# Designing a nanobody against a bacterial excinuclease ABC C subunit domain protein

Target sequence: MSPRRDWNVYMIRCTDGSLYTGIATDVQRRFREHRSGGVRAAKYFRGHHPEGIVFSRKVGSRRSALMVEAKIKKASKQVKEALIADPPLIDPWMPTGCKG

Starting nanobody, numbered sequentially along the chain: QVQLQESGGGLVQAGGSLRLSCAASGSSVSINAVGWYRQAPGKEREFVATIFSEGLILYADSVKGRFTISRDNAKNTVYLQMNSLKPEDTAVYYCAVGELRTGGRPRVVFYWGQGTQVTVSS

Backbone model:
């Protein structure tokens, strides 16, 4: 059964240049939660200040978004930076029917 | 400063093959990715194939199984073997090099060649 809302994969640039990868149904709201620094923010942001969203792509189901997230997390910094510079490079990792 | 020279384009019948070459020269910086992009008249430039220095290769779905990207590090050259060509493959093909800039905020900057025309007739 498909979820009511599509999940997205995203990357946040931090002020120290590092990248955080996550999934969310509402990337802007999730970014605001990370920026606020409360209990809803990921622990990563205790040591890294989120500066902005640098990549976002609709995926579909939560399971599919988690699979794409895992591929991005395993990728080198070089590959992550290339995805930010040319988002269509992610298309080979997208589930069938969710490409584009 | 990286300088890129594409070659190997031309006119070919549908079902035919071409091999594009991209030779890189000039001041050496760390080249992290080399790719091929194409642009047909009146359309946006689209990703075709990319090979990363670490060996990862990515293809656009429209060319997967028909095109093969490869690299000859001794010649500083990247190739695109294009088989089973279709009229919709007609475009100017651009070589692009992705350089990871680490002075300041990390980012990939792309450098582009001048392009080579590929025309596939039916």
């Amino acid at each position: 059964m498909s979820p009511r809302r599509d999940w997205n994969v995203y990357m946040i640039r931090c002020t120290d240049g590092s990248l955080y990868t996550g999934i969310a149904t509402d990337v802007q709201r999730r970014f605001r939660e990370h920026r606020s620094g409360g209990v809803r923010a990921a622990k990563y942001f205790r040591g890294h200040h989120p500066e902005g969203i640098v990549f976002s792509r609709k995926v579909g189901s939560r399971r599919s978004a988690l699979m794409v997230e895992a591929k991005i997390k395993k990728a080198s910094k070089q590959v992550k930076e290339a995805l930010i510079a040319d988002p269509p490079l992610i298309d080979p990792w997208m589930p069938t029917g969710c490409k584009g | 400063q990286v300088q890129l020279q594409e070659s190997g384009g031309g006119l070919v019948q549908a079902g035919g093959s071409l091999r594009l070459s991209c030779a890189a020269s000039g001041s050496s910086v760390s080249i992290n990715a080399v790719g091929w992009y194409r642009q047909a008249p009146g359309k946006e430039r689209e990703f075709v194939a990319t090979i990363f220095s670490e060996g990862l290769i990515l293809y656009a779905d429209s060319v997967k199984g028909r095109f093969t990207i490869s690299r000859d590090n001794a010649k500083n050259t990247v190739y695109l073997q294009m088989n089973s060509l279709k009229p919709e493959d007609t475009a100017v093909y651009y070589c692009a090099v992705g350089e990871l800039r680490t002075g300041g905020r990390p980012r990939v900057v792309f450098y582009w060649g001048q392009g080579t025309q590929v025309t596939v007739s039916s």

Every structure here, and every verdict on whether binding rises, falls or holds, is computed rather than measured.

## The CDR loops and the target helix at K77–A85

Binder F52 rests against target V79 and A82, and binder F110 against target A85 and D86. Does F52V/F110L cost us anything in binding?

Prediction: Yes, a great deal. No reliable bound arrangement emerges, and the starting nanobody remains the parent sequence. Both swaps replace an aromatic ring with a smaller side chain, so either could leave a gap.

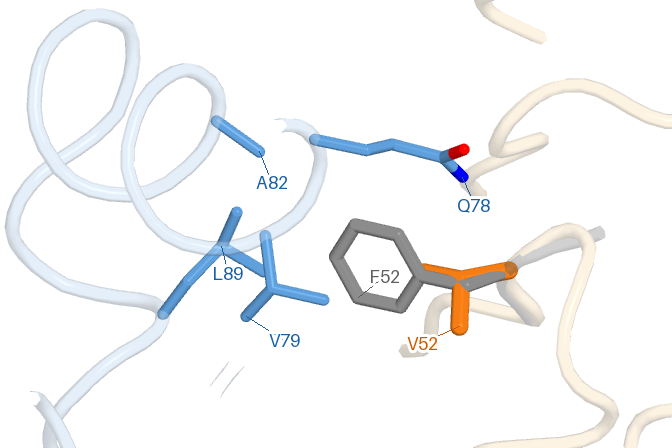
F52V beside target Q78, V79, A82 and L89, with the old side chain gray, the new one orange and target residues blue. Only one of the repeated predictions is pictured each time, with dashes for its possible hydrogen bonds; some don't hold up in repeat predictions, and the text doesn't count them.

Binder I31 in CDR1 and G103 in CDR3 make no lasting target contact. Briefly: I31K/G103S and binding?

Prediction: Improves it greatly, and this design becomes the parent sequence. Binder K31 and S53 gain backbone hydrogen bonds to target Q78 as binder N32 loses its packing there. Binder L100 reaches target K77, while binder S103 stays free. Better anchoring of target Q78 may explain the gain, though neither swap is tested alone.

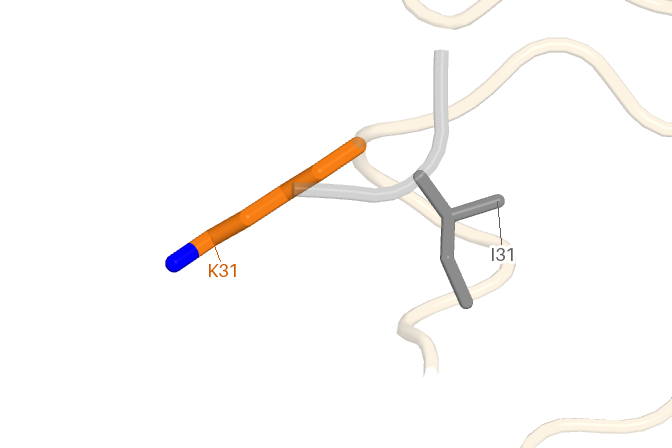
I31K, with no target residue near enough to be drawn.

Binder T102 has no stable partner, while binder P106 lies against target R13, G17 and K77, with a backbone hydrogen bond to that arginine. Does T102R/P106R bind less or more avidly than the parent sequence?

Prediction: About equally avidly, so the swaps are not kept. Neither new arginine settles on the target, and binder R105 loses its salt bridge to target E51. New packing of binder A33 and L100 on target Q78 may compensate.

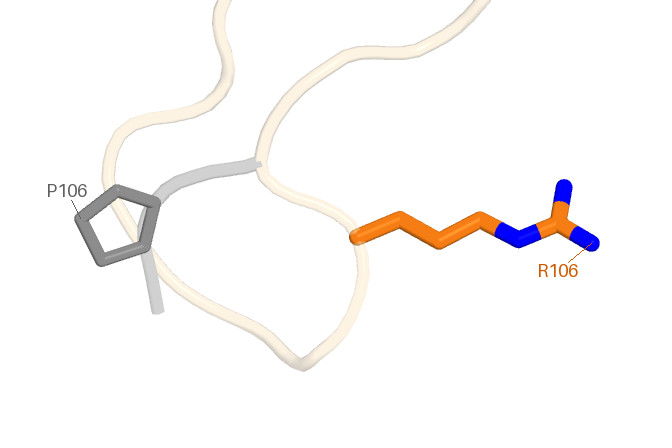
P106R, with no target residue within drawing range.

## CDR2 and the surface around target Q78 and V79

Binder S53 hydrogen-bonds to target Q78 through backbone and side chain, and binder E54 hydrogen-bonds to target S76. Suppose S53G/E54I were introduced: what would happen to binding?

Prediction: It would probably weaken sharply, and the parent sequence stands. The complex cannot be modelled with confidence. Neither new residue has a side chain that can hydrogen-bond, and glycine may also loosen the loop.

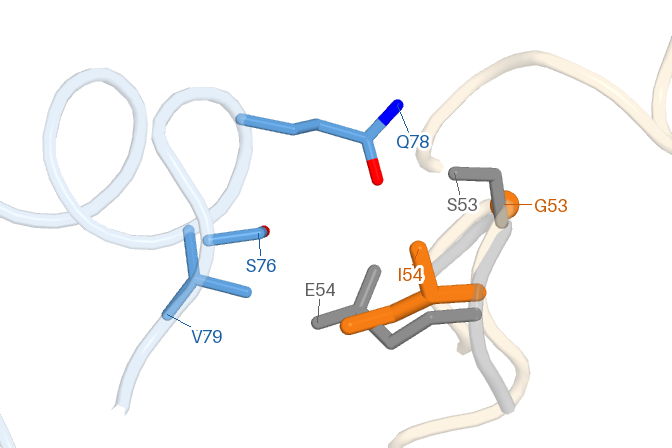
S53G/E54I beside target S76, Q78 and V79.

Binder F52 covers target Q78, V79 and A82, and binder V108 meets target E81. Does F52Y/V108R cost us any binding?

Prediction: Yes, heavily, so it is dropped. No convincing pose is found. The added hydroxyl may be hard to bury, or the long arginine may crowd the helix.

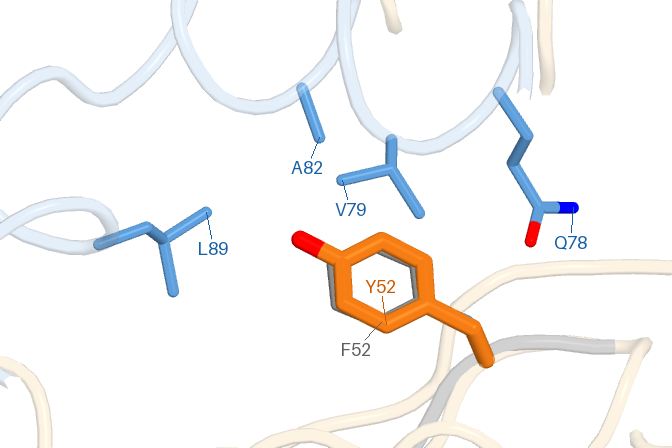
F52Y with target Q78, V79, A82 and L89.

Binder Y59 only grazes target P92, as binder R107 does target E81. In brief: Y59V/R107G and binding?

Prediction: Essentially no effect, and the parent sequence stays. Both positions remain marginal, suggesting that their large side chains are dispensable. Binder A33 and L100 pick up target Q78, while binder P106 leaves target G17 and K77.

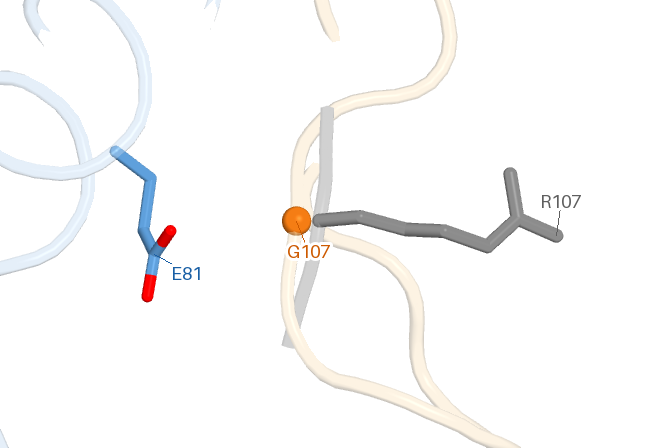
R107G near target E81.

F52Q/Y59M replaces the binder's ring over target Q78, V79 and A82, and its light touch on target P92. Would you expect it to bind less or more avidly than the parent sequence?

Prediction: Far less avidly, and it is set aside. Its placement is uncertain. Since binder position 59 has accepted valine, the likelier culprit is polar glutamine on a largely nonpolar patch.

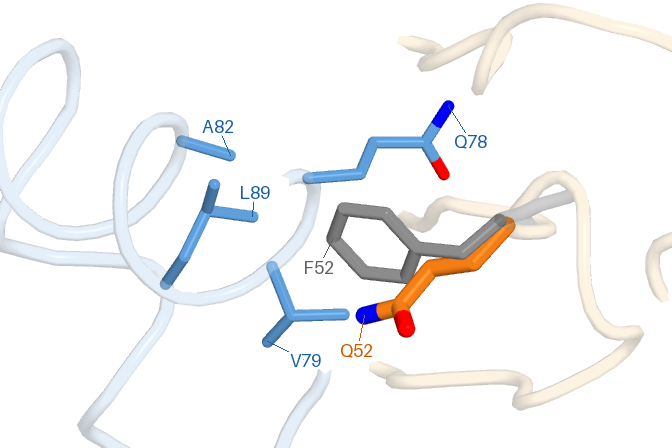
F52Q among target Q78, V79, A82 and L89.

Suppose F52L/S53A replaced both that ring and the binder serine that hydrogen-bonds to target Q78. What would happen to binding?

Prediction: It would probably fall steeply, so neither swap is retained. There is no dependable structure to inspect. Leucine lacks the ring's flat face and alanine lacks serine's hydroxyl; either loss could matter.

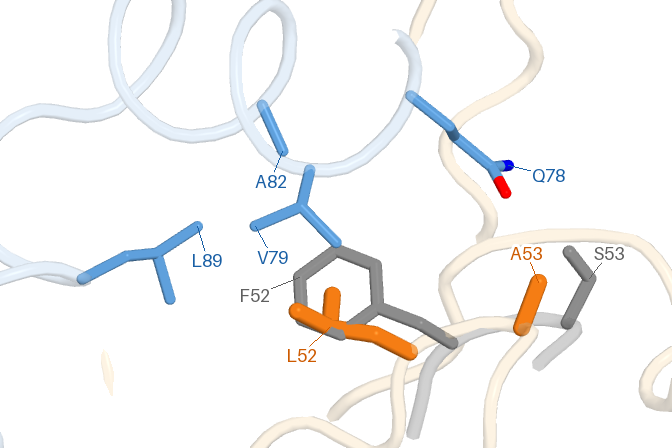
F52L/S53A beside target Q78, V79, A82 and L89.

F52Y/R107Y changes the binder's ring on target Q78, V79 and A82, along with its arginine skimming target E81. Is there a cost in binding?

Prediction: Yes, a large one, and the parent sequence is unchanged. No trustworthy pose results. Binder position 107 has tolerated glycine, and both designs containing F52Y fare badly, which suggests that even an added hydroxyl fits poorly here.

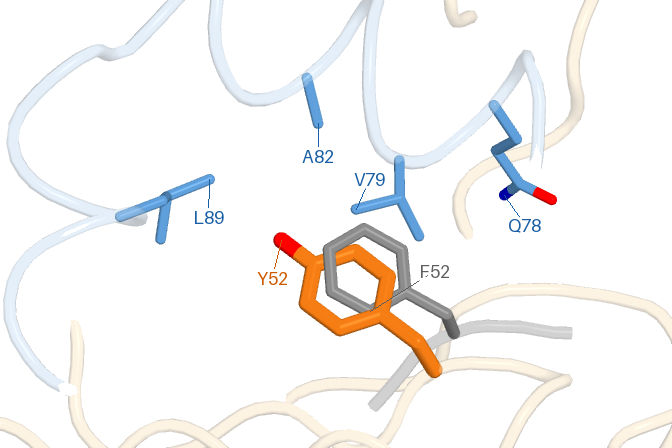
F52Y facing target Q78, V79, A82 and L89.

Binder F52 sits on target Q78, V79 and A82, whereas binder Y59 hardly reaches target P92. Briefly: F52I/Y59E and binding?

Prediction: Impairs it severely, and the design is discarded. The binder finds no clear seat. Branched isoleucine may be unable to mimic the ring, although the new negative charge could also contribute.

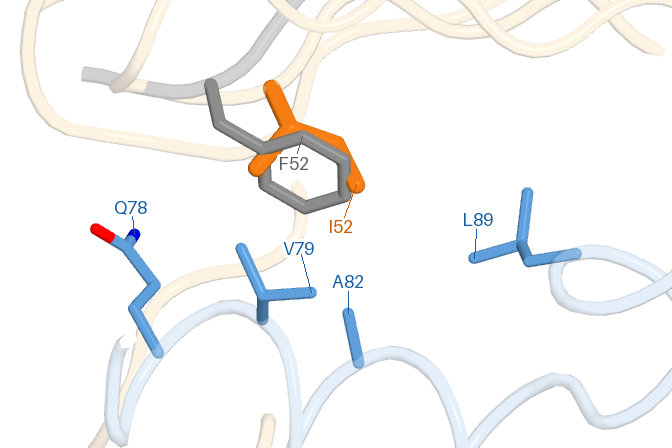
F52I with target Q78, V79, A82 and L89.

Binder E54 hydrogen-bonds to target S76, and binder T102 has no regular contact. Can you tell whether E54D/T102Y binds less or more avidly than the parent sequence?

Prediction: About equally avidly, and it is not carried forward. The shorter aspartate only brushes target S76, and the tyrosine just reaches target K77, which binder P106 leaves. The hydrogen bond from binder position 54 appears optional.

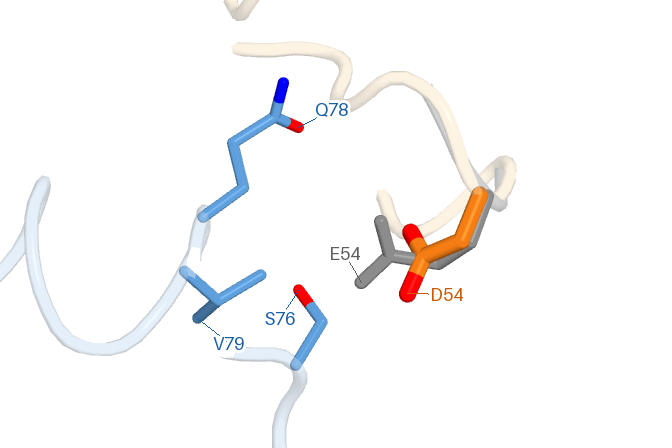
E54D near target S76, Q78 and V79.

Suppose F52L/R107A trimmed the binder's ring on target Q78, V79 and A82, and its arginine at the fringe of target E81. How would binding respond?

Prediction: It would probably weaken greatly, so the parent sequence stays. Binder L52 keeps target V79 but loses target Q78 and A82, and binder D61 no longer packs against target K99. Binder A107 remains peripheral. Fresh contacts elsewhere with target Q78 and L89 apparently cannot replace the ring's broad coverage.

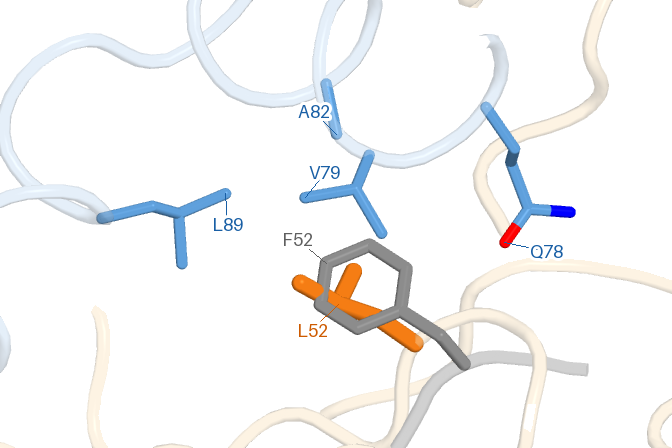
F52L beside target Q78, V79, A82 and L89.

## CDR3 and the tip of CDR2

Binder E54 holds its hydrogen bond to target S76, while binder G98 makes no consistent contact. Does E54D/G98L cost us anything in binding?

Prediction: No, it gains binding and becomes the parent sequence. Binder D54 and L98 only graze target S76 and A82 respectively, and binder A33 now rests on target Q78. E54D made little difference alongside T102Y, which points toward G98L. Leucine may steady the base of CDR3, but its faint contact alone does not explain the gain.

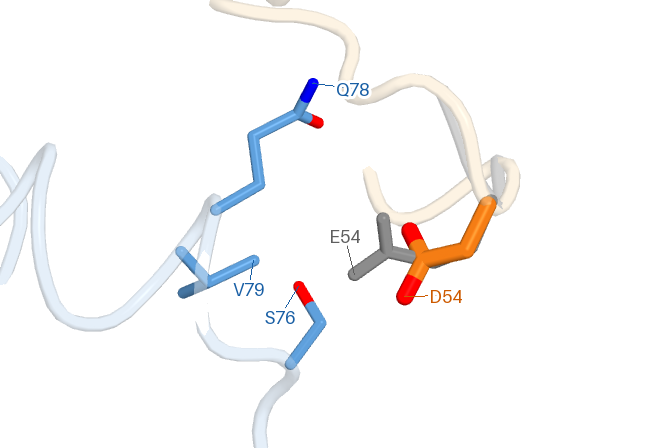
E54D with target S76, Q78 and V79.

Binder D54 lightly touches target S76, and binder P106 leans on target R13, G17 and K77. In short: D54G/P106L and binding?

Prediction: Impairs it, so the swaps are left behind. Neither new residue holds a contact, binder L100 shifts from target K77 to Q78, and binder R105 loses its salt bridge to target E51. Because the design containing P106R tolerated similar losses, a more flexible CDR2 may be responsible, though leucine cannot be excluded.

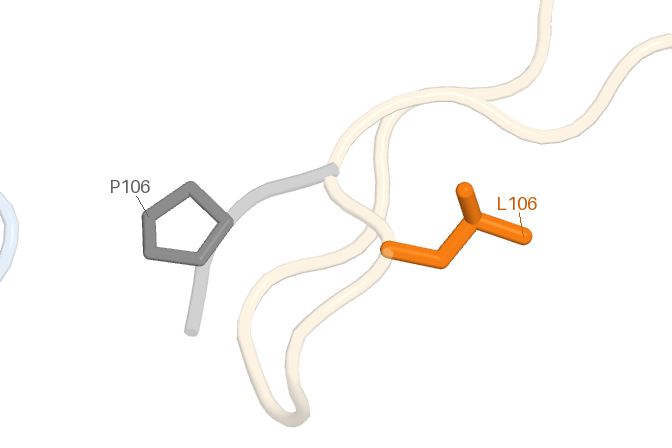
P106L, with no target residue close enough to appear.

Binder L100 lies along target K77 and E81, and binder R105 pairs its charge with target E51. Does L100M/R105P bind less or more avidly than the parent sequence?

Prediction: About equally avidly, and the parent sequence is retained. Methionine keeps leucine's partners and adds target Q78. The salt bridge and the packing of binder P106 disappear, while binder R107 settles against target R13 and E81. This stretch of CDR3 seems able to trade contacts.

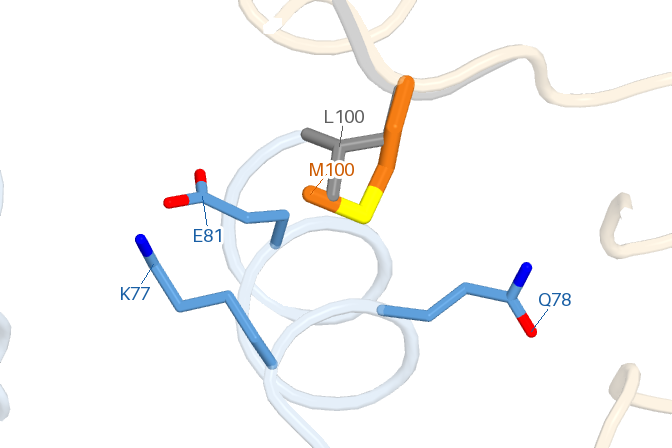
L100M beside target K77, Q78 and E81.

## The nonpolar patch at target L89, P92 and W93

Binder T50 skims target L89, and binder L58 nestles against target L89, P92 and W93. Suppose T50D/L58D were introduced: what would become of binding?

Prediction: It would probably weaken drastically, and the design is dropped. No credible complex emerges. Burying carboxylates against this patch would likely strip away their water without offering a compensating charge.

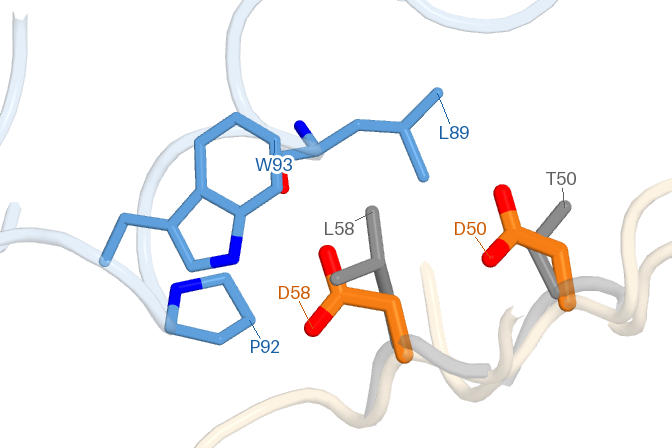
T50D/L58D with target L89, P92 and W93.

Binder N32 scarcely meets target Q78, while binder L56 rests on target V79. Does N32Y/L56F cost us any binding?

Prediction: Yes, binding declines, and the parent sequence stands. Binder F56 adds target W93, and binder Y32 stays marginal. However, binder K31 loses its backbone hydrogen bond to target Q78, and binder L58 and P106 lose target P92 and K77 respectively. The bulkier rings may nudge the interface out of register.

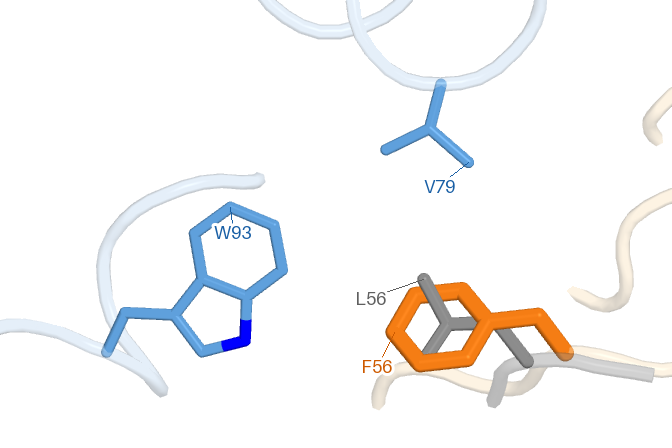
L56F beside target V79 and W93.

Binder L58 contacts target L89, P92 and W93, and binder L98 brushes target A82. Briefly: L58S/L98R and binding?

Prediction: Impairs it greatly, so it is not adopted. The bound arrangement is too uncertain to read. Serine may leave the nonpolar patch uncovered, and arginine may force a charge into tight quarters.

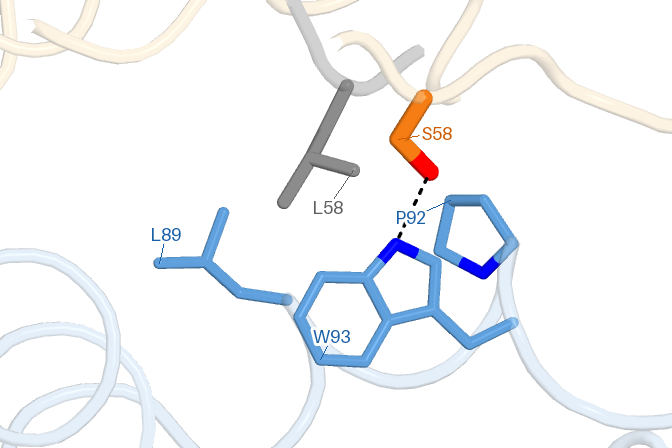
L58S facing target L89, P92 and W93.

## The whole interface

The best design carries I31K/E54D/G98L/G103S and is predicted to bind far better than the starting nanobody.

Final sequence: QVQLQESGGGLVQAGGSLRLSCAASGSSVSKNAVGWYRQAPGKEREFVATIFSDGLILYADSVKGRFTISRDNAKNTVYLQMNSLKPEDTAVYYCAVLELRTSGRPRVVFYWGQGTQVTVSS

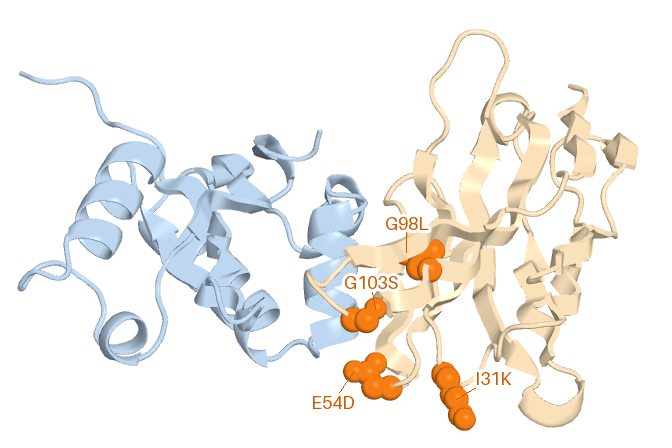
The final complex, with the target pale blue, the binder pale orange and side chains that differ from the start as orange spheres.

The predictions favor phenylalanine at binder position 52, spanning target Q78, V79 and A82. Every design replacing it, whether with an aliphatic residue, glutamine or tyrosine, fares far worse, although each includes a second swap. They also favor surrounding target Q78 with hydrogen bonds from binder K31 and S53 and packing from binder A33.

Nearby, the favored binder keeps nonpolar L56 on target V79, and F47 and L58 on the patch around target L89 and P92. In CDR3, leucine appears useful at position 98, and leucine or methionine suits position 100. Binder Y37 hydrogen-bonds to target D86 and binder D61 forms a salt bridge with target K99, but these framework positions, like F47, are never varied.

Binder positions 59, 102 and 105–107 each accept some change, and position 54 takes either acidic residue. The predictions argue against removing the polar side chains at binder positions 53 and 54, putting polar or charged residues at 58, or enlarging 32 and 56 together.